User: How does this starting nanobody sit on its target, the pyrroloquinoline quinone biosynthesis peptide chaperone PqqD from Alphaproteobacteria?

Target: MRPERRRAFVTPASRPRLRRHVRLQFDPVRNAWALLSPERVFWPDEVSLDILRRCDGQATMGEMVSALAAEYDADEREVAADVTAFLQEWTDNLLVTL

Nanobody: QVQLVESGGGLVQAGGSLRLSCTASGYTEGIIEMAWYRQAPGKERELVAAITSGGTPNYADSVKGRFTISRDNTKNTVSLQMDSLKPEDTAVYYCNALRETEPPGSADMFWGQGTQVTVSS

Predicted complex (target, then binder):
């Protein structure tokens, strides 16, 4: 018996990347950034946008957390929890690969 | 599923007017915004105008003051009144609808088949 799909878990060593055909694009009419896939759109808030911009397959989650904590002058443990939850949700929705 | 059907495209002389209409059918509950996009040959599809379910319009700079987006109070229909048309407005115009979905802050996108607008000098 084999599960049809395995859940990928976010770790500090994960190198998140937007999945194929998912792109971050500025919408000048709405003056807002949008994350586009063929059938869906998402409008990230400022923090979500910063996370998504770093999903280039090169930065680790740990590196993202350190950079974001420094940028927002925030507690790394809280940032790690928030970034992990965010990336896990998006991985589960097949928008990000780890 | 949401089906979108556009109408009202055609050929018009520069300075003229056209009115596009788009009707949504199927599962339309939860539509938060309808919009018109356009795509000229060799160019990327661009947002022209959008209107929220509450009636708030937004326009591309290139059409402000010339185009008016509106929605029918009975819902399911959006219109684009295009005045003072220019040859640069020549494109296939696509109706778009956004229906909210999970996760929060997301929407499903639905597209019409497009209607050609050609503005001759």
């Amino acid at each position: 018996m084999r599960p049809e799909r395995r859940r990928a878990f976010v770790t500090p060593a994960s190198r998140p990347r937007l999945r194929r055909h998912v792109r971050l694009q500025f919408d000048p009419v709405r003056n807002a950034w949008a994350l586009l896939s063929p059938e869906r759109v998402f409008w990230p808030d400022e923090v979500s946008l910063d996370i998504l911009r770093r999903c280039d397959g090169q930065a680790t989650m740990g590196e993202m957390v350190s950079a974001l904590a420094a940028e927002y002058d925030a507690d790394e443990r809280e940032v790690a929890a928030d970034v992990t939850a965010f990336l896990q949700e998006w991985t589960d929705n097949l928008l990000v690969t780890l | 599923q949401v089906q979108l059907v556009e109408s009202g495209g055609g050929l018009v002389q520069a300075g003229g007017s056209l009115r596009l209409s788009c009707t949504a059918s199927g599962y339309t509950e939860g539509i938060i915004e309808m919009a018109w996009y356009r795509q000229a040959p060799g160019k990327e599809r661009e947002l022209v105008a959008a209107i929220t379910s509450g009636g708030t319009p937004n326009y591309a700079d290139s059409v402000k003051g010339r185009f008016t987006i509106s929605r029918d109070n009975t819902k399911n229909t959006v219109s684009l009144q295009m005045d003072s048309l220019k040859p640069e407005d020549t494109a296939v115009y696509y109706c778009n609808a956004l229906r909210e979905t999970e996760p929060p802050g997301s929407a499903d996108m639905f597209w019409g088949q497009g209607t050609q607008v050609t503005v001759s000098s």

Expert: Every structure and change in binding here is predicted, not measured. Numbering runs sequentially along each chain, without an antibody scheme.

The binder's CDR3 lies along a target strand, where G105, A107 and M109 form backbone hydrogen bonds with target W43, V41 and E39, respectively. Binder L98 rests against target V41 and W43. At a target loop, binder E33 forms a salt bridge with R30, while binder L47 and N58 lean on V29.

User: Does N58G improve binding to the target?

Expert: Yes, predicted binding improves, and this becomes the parent sequence. In CDR2, glycine only grazes target P28 and V29, and the pose shifts. Binder L47 leaves target V29 and R30, while binder Y37 and R45 gain hydrogen bonds to target Q25 and R23. Removing the side chain may allow a better seating, despite bringing binder E33 near the similarly charged target D27.

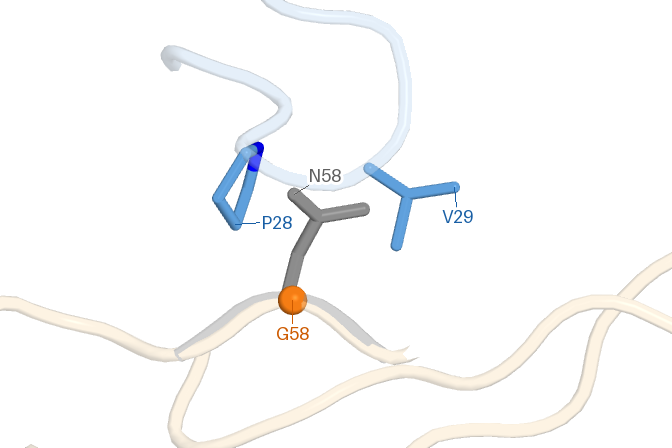
N58G near target P28 and V29, with the old binder overlaid on the new pose, the old side chain gray, the new residue orange and target residues blue. Throughout, dashed lines are the polar contacts of just the one model drawn; some don't hold up in repeat predictions, and the text doesn't count them.

User: In the model, does A107Y tighten or loosen the complex?

Expert: It loosens it greatly, so the parent sequence stays. Alanine bonds to target V41 through its backbone and nestles against W43. Tyrosine yields no reliable placement, so crowding is only a guess.

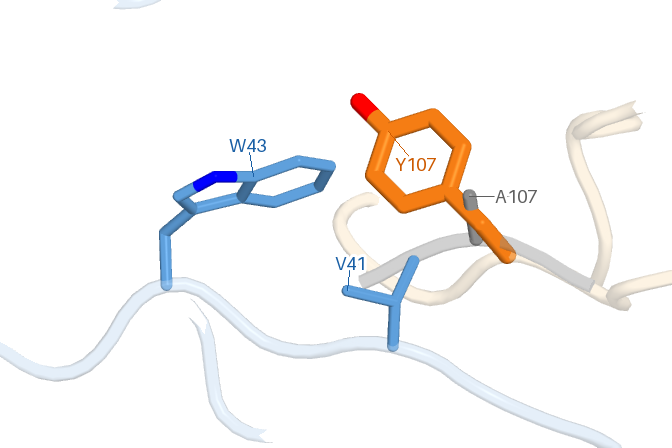
A107Y with target V41 and W43.

User: Does A107I cost us anything in binding?

Expert: Yes, much predicted binding is lost, and alanine stays. Again the binder cannot be placed with confidence. A branched side chain may not fit where alanine's methyl meets target W43.

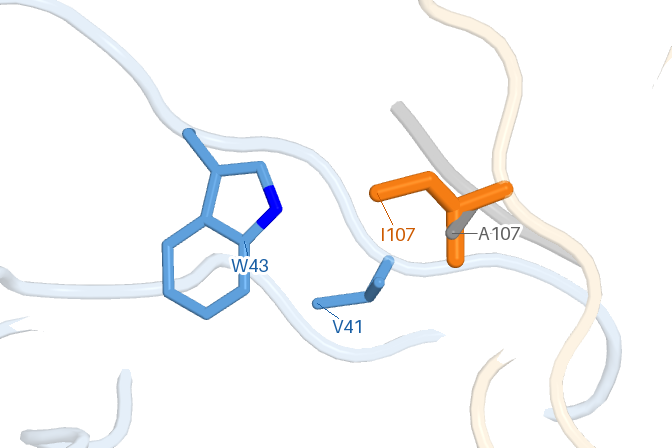
A107I with target V41 and W43.

User: Does P103E improve binding?

Expert: Yes, it is predicted to, and the mutation is kept. Both residues at this CDR3 position only brush target R40, but elsewhere binder E44 gains a salt bridge with target R23. Replacing proline might relax the loop, though the local contacts don't explain the gain.

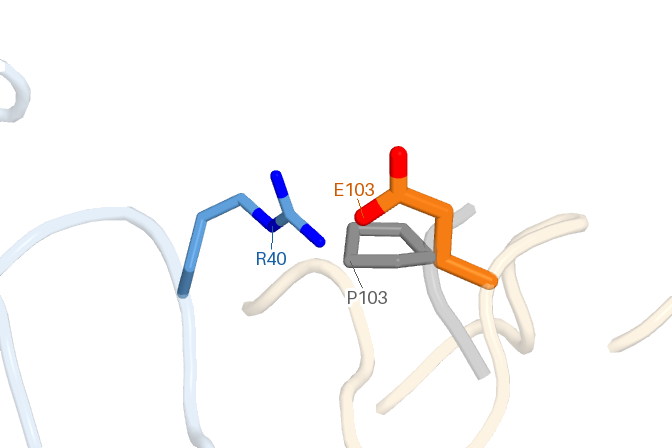
P103E with target R40.

User: Do E33D and G105N together tighten or loosen the complex?

Expert: They tighten the modelled complex, and both join the parent sequence. The shorter acid in CDR1 keeps the salt bridge to target R30 and remains near D27. Binder N105 keeps glycine's backbone bond to target W43. These unchanged contacts offer no explanation, and neither mutation can take the credit alone.

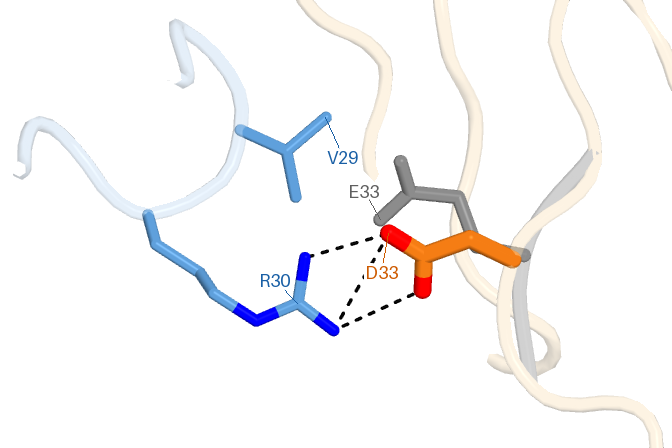
E33D with target V29 and R30.

User: Do T52W and M109N cost us anything?

Expert: Yes, predicted binding falls sharply, and the pair is dropped. Binder position 52 skims target V29 either way. N109 keeps the backbone bond to target E39 and adds a hydrogen bond to the S37 backbone, but loses methionine's contact with L36. A short polar group may suit this greasy patch poorly, although the tryptophan could also be responsible.

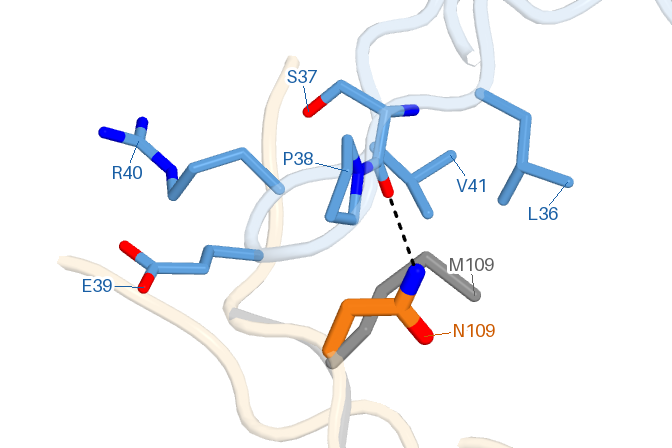
M109N with target L36 through V41.

User: Do S53R and S106V improve binding?

Expert: No, the prediction is roughly neutral, and neither is kept. Binder position 53 makes no lasting target contact before or after. V106 trades serine's hydrogen bond to target R40 for packing against it and still touches F42, while binder T52 settles against target V29. These changes may balance out.

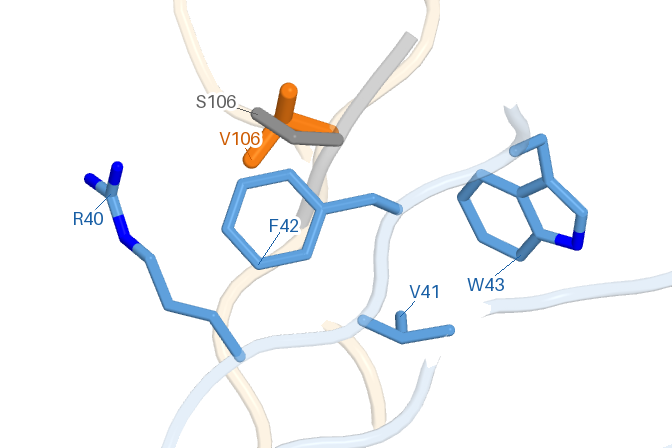
S106V with target R40 through W43.

User: Do T52P and A107Y tighten or loosen the complex?

Expert: They loosen the modelled complex severely and are discarded. P52 sits more snugly against target V29, and Y107 keeps its backbone bond while contacting target V41 and W43. However, binder Y37 loses its hold on target Q25 and L36. Since A107Y also fares badly alone, it is the likelier cause.

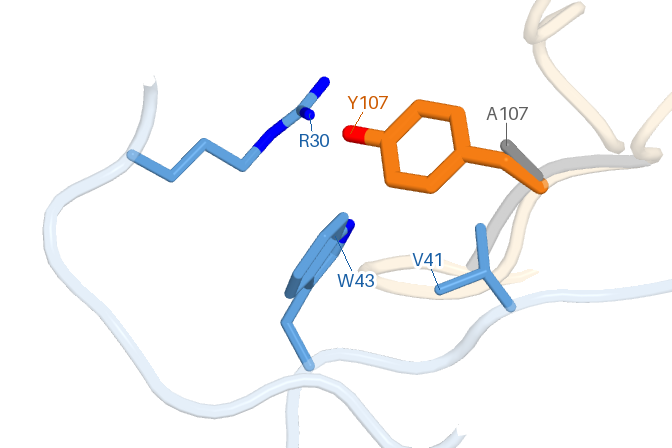
A107Y with target R30, V41 and W43.

User: Is there a cost to G58K with A107S?

Expert: Yes, a large predicted loss, so the parent sequence stands. K58 presses against target V29, while S107 keeps its backbone bond but loses contact with target W43. Binder Y37 again parts from target Q25 and L36. Lysine may undo the seating that glycine allows, or serine may be too polar; this round cannot separate them.

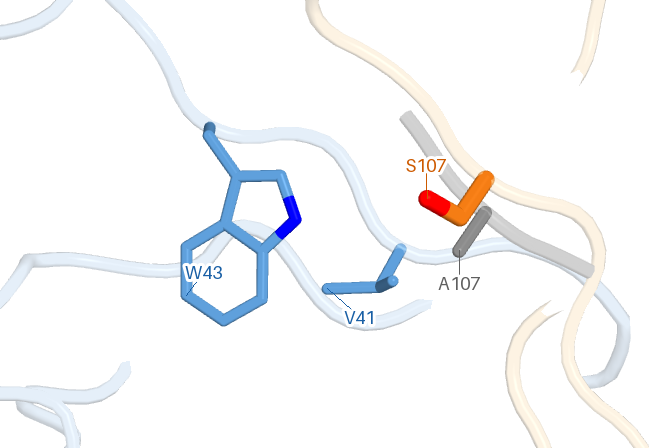
A107S with target V41 and W43.

User: Does L98V improve binding?

Expert: No, it makes predicted binding worse, so leucine stays. Leucine lies against target V41 and W43, which the shorter valine scarcely reaches. A new contact between binder T52 and target V29 apparently cannot replace that hydrophobic packing.

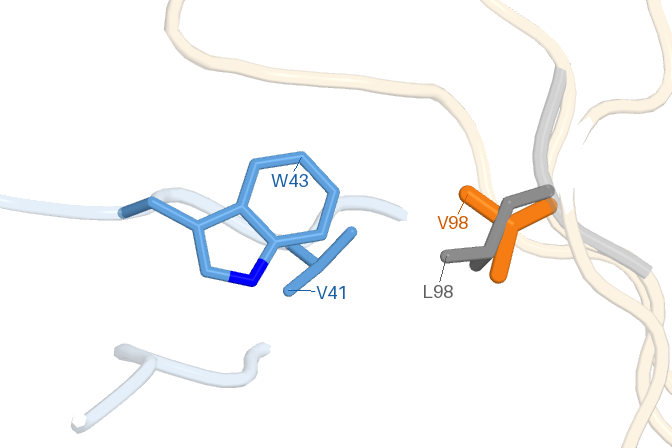
L98V with target V41 and W43.

User: Does P57A tighten or loosen the complex?

Expert: Neither; the modelled complex is about as tight, and proline stays. Both residues only graze target V29, suggesting that this CDR2 side chain contributes little.

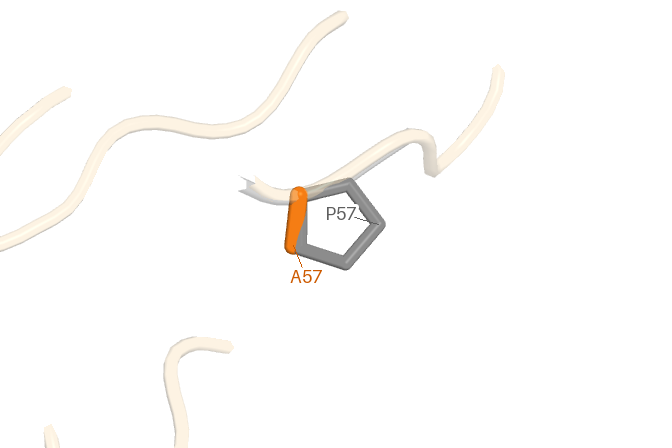
P57A, with no target residue near enough to draw.

User: Do P57T and S106V cost us anything?

Expert: No cost; predicted binding holds, though neither is carried forward. T57 remains at the fringe of target V29. V106 again replaces the hydrogen bond to target R40 with packing, apparently an even exchange.

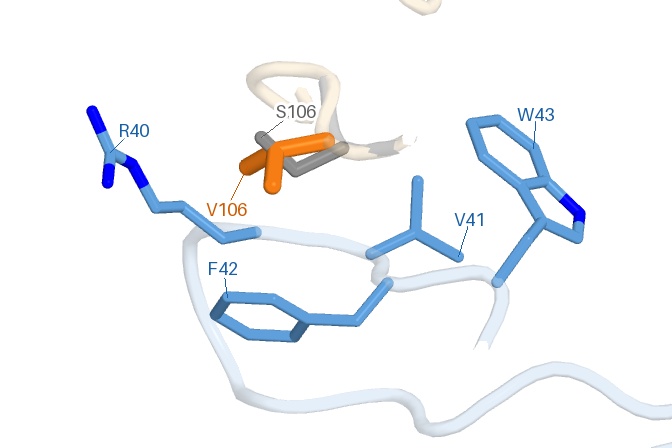
S106V with target R40 through W43.

User: Does S106L improve binding?

Expert: No, it is roughly neutral in the model, and serine stays. Leucine rests on target R40 and F42 without serine's hydrogen bond. Neighbouring side chains in an extended strand point opposite ways, which may explain why binder position 106 accepts bulk that 107 does not.

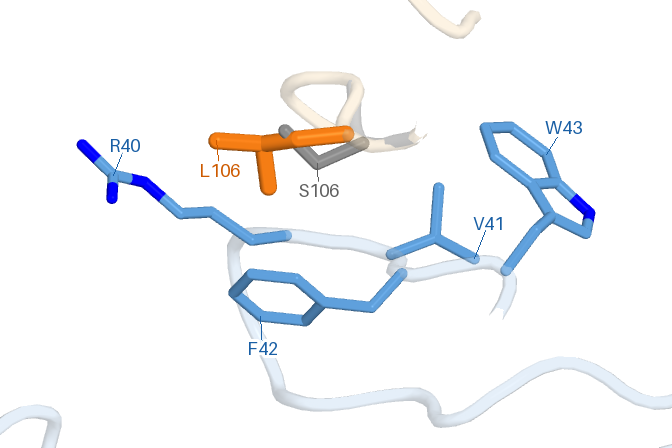
S106L with target R40 through W43.

User: Do T56S and D108E tighten or loosen the complex?

Expert: Neither; computed binding is about the same, and the parent sequence stands. Binder position 56 skims target V29 with either residue. E108 keeps the negative charge but loses aspartate's salt bridge to target R40, only brushing it and E39. That bridge may therefore be dispensable.

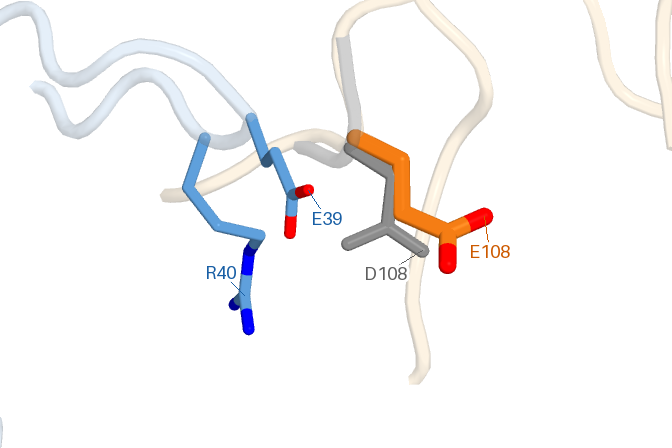
D108E with target E39 and R40.

User: Does A107W cost us anything?

Expert: Yes, predicted binding drops steeply, and alanine stays. Tryptophan keeps the backbone bond and spreads across target R30, V41 and W43. Yet binder L98 loses target W43, and binder Y37 loses its hydrogen bond to target Q25. The large ring seems to make its contacts by displacing others.

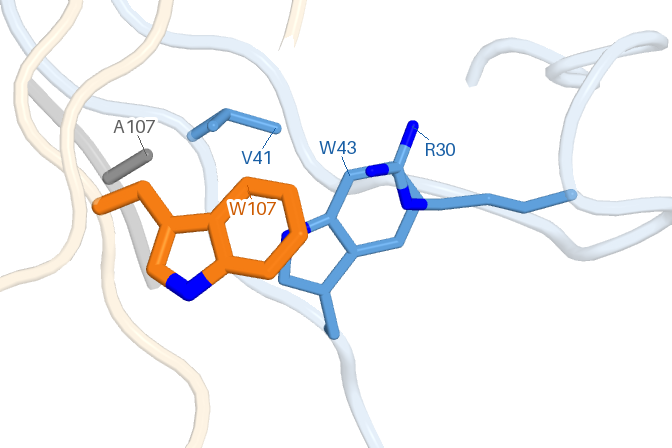
A107W with target R30, V41 and W43.

User: Does N105K improve binding?

Expert: No, it is predicted to be roughly neutral, so asparagine stays. Lysine makes the same backbone bond to target W43 as asparagine and glycine, suggesting that this bond depends little on the side chain.

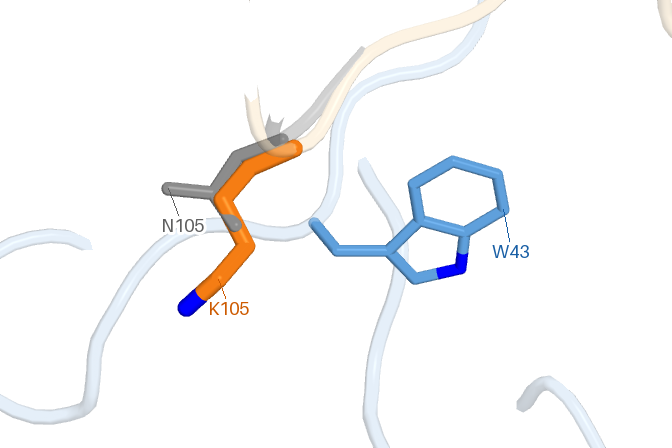
N105K with target W43.

User: Which design comes out best overall?

Expert: The one carrying E33D, N58G, P103E and G105N. It is predicted to bind far better than the start, with a confidently modelled interface.

Final sequence: QVQLVESGGGLVQAGGSLRLSCTASGYTEGIIDMAWYRQAPGKERELVAAITSGGTPGYADSVKGRFTISRDNTKNTVSLQMDSLKPEDTAVYYCNALRETEEPNSADMFWGQGTQVTVSS

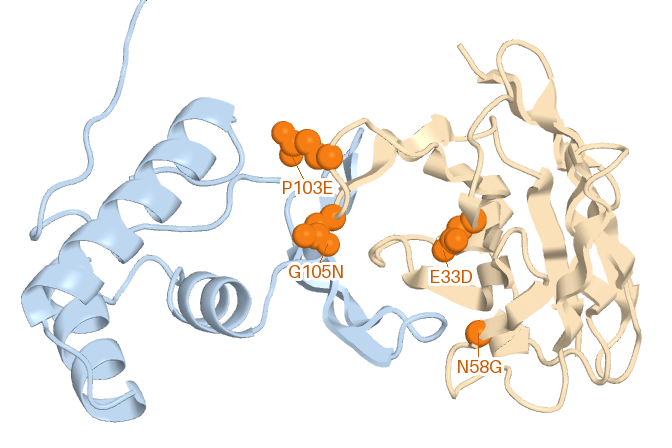
The final complex, with the target pale blue, the binder pale orange and side chains that differ from the start as orange spheres.

User: What does this target want from a binder?

Expert: The predictions favor a CDR3 whose backbone at 105, 107 and 109 pairs with target W43, V41 and E39. Around that pairing, they favor a tiny nonpolar alanine at 107, leucine's reach at 98 and probably a long hydrophobic residue at 109. Elsewhere on the binder, they favor glycine at 58, with Y37 meeting target Q25 and L36, and glutamate over proline at 103. An acid at 33 pairs with target R30, though aspartate's benefit appears only together with G105N.

Binder positions 57 and 106 tolerate the substitutions tried, and 105 accepts lysine in place of asparagine. The predictions argue against shortening L98, less certainly against lysine at 58 or polar replacements for A107 and M109, and most clearly against bulk at 107.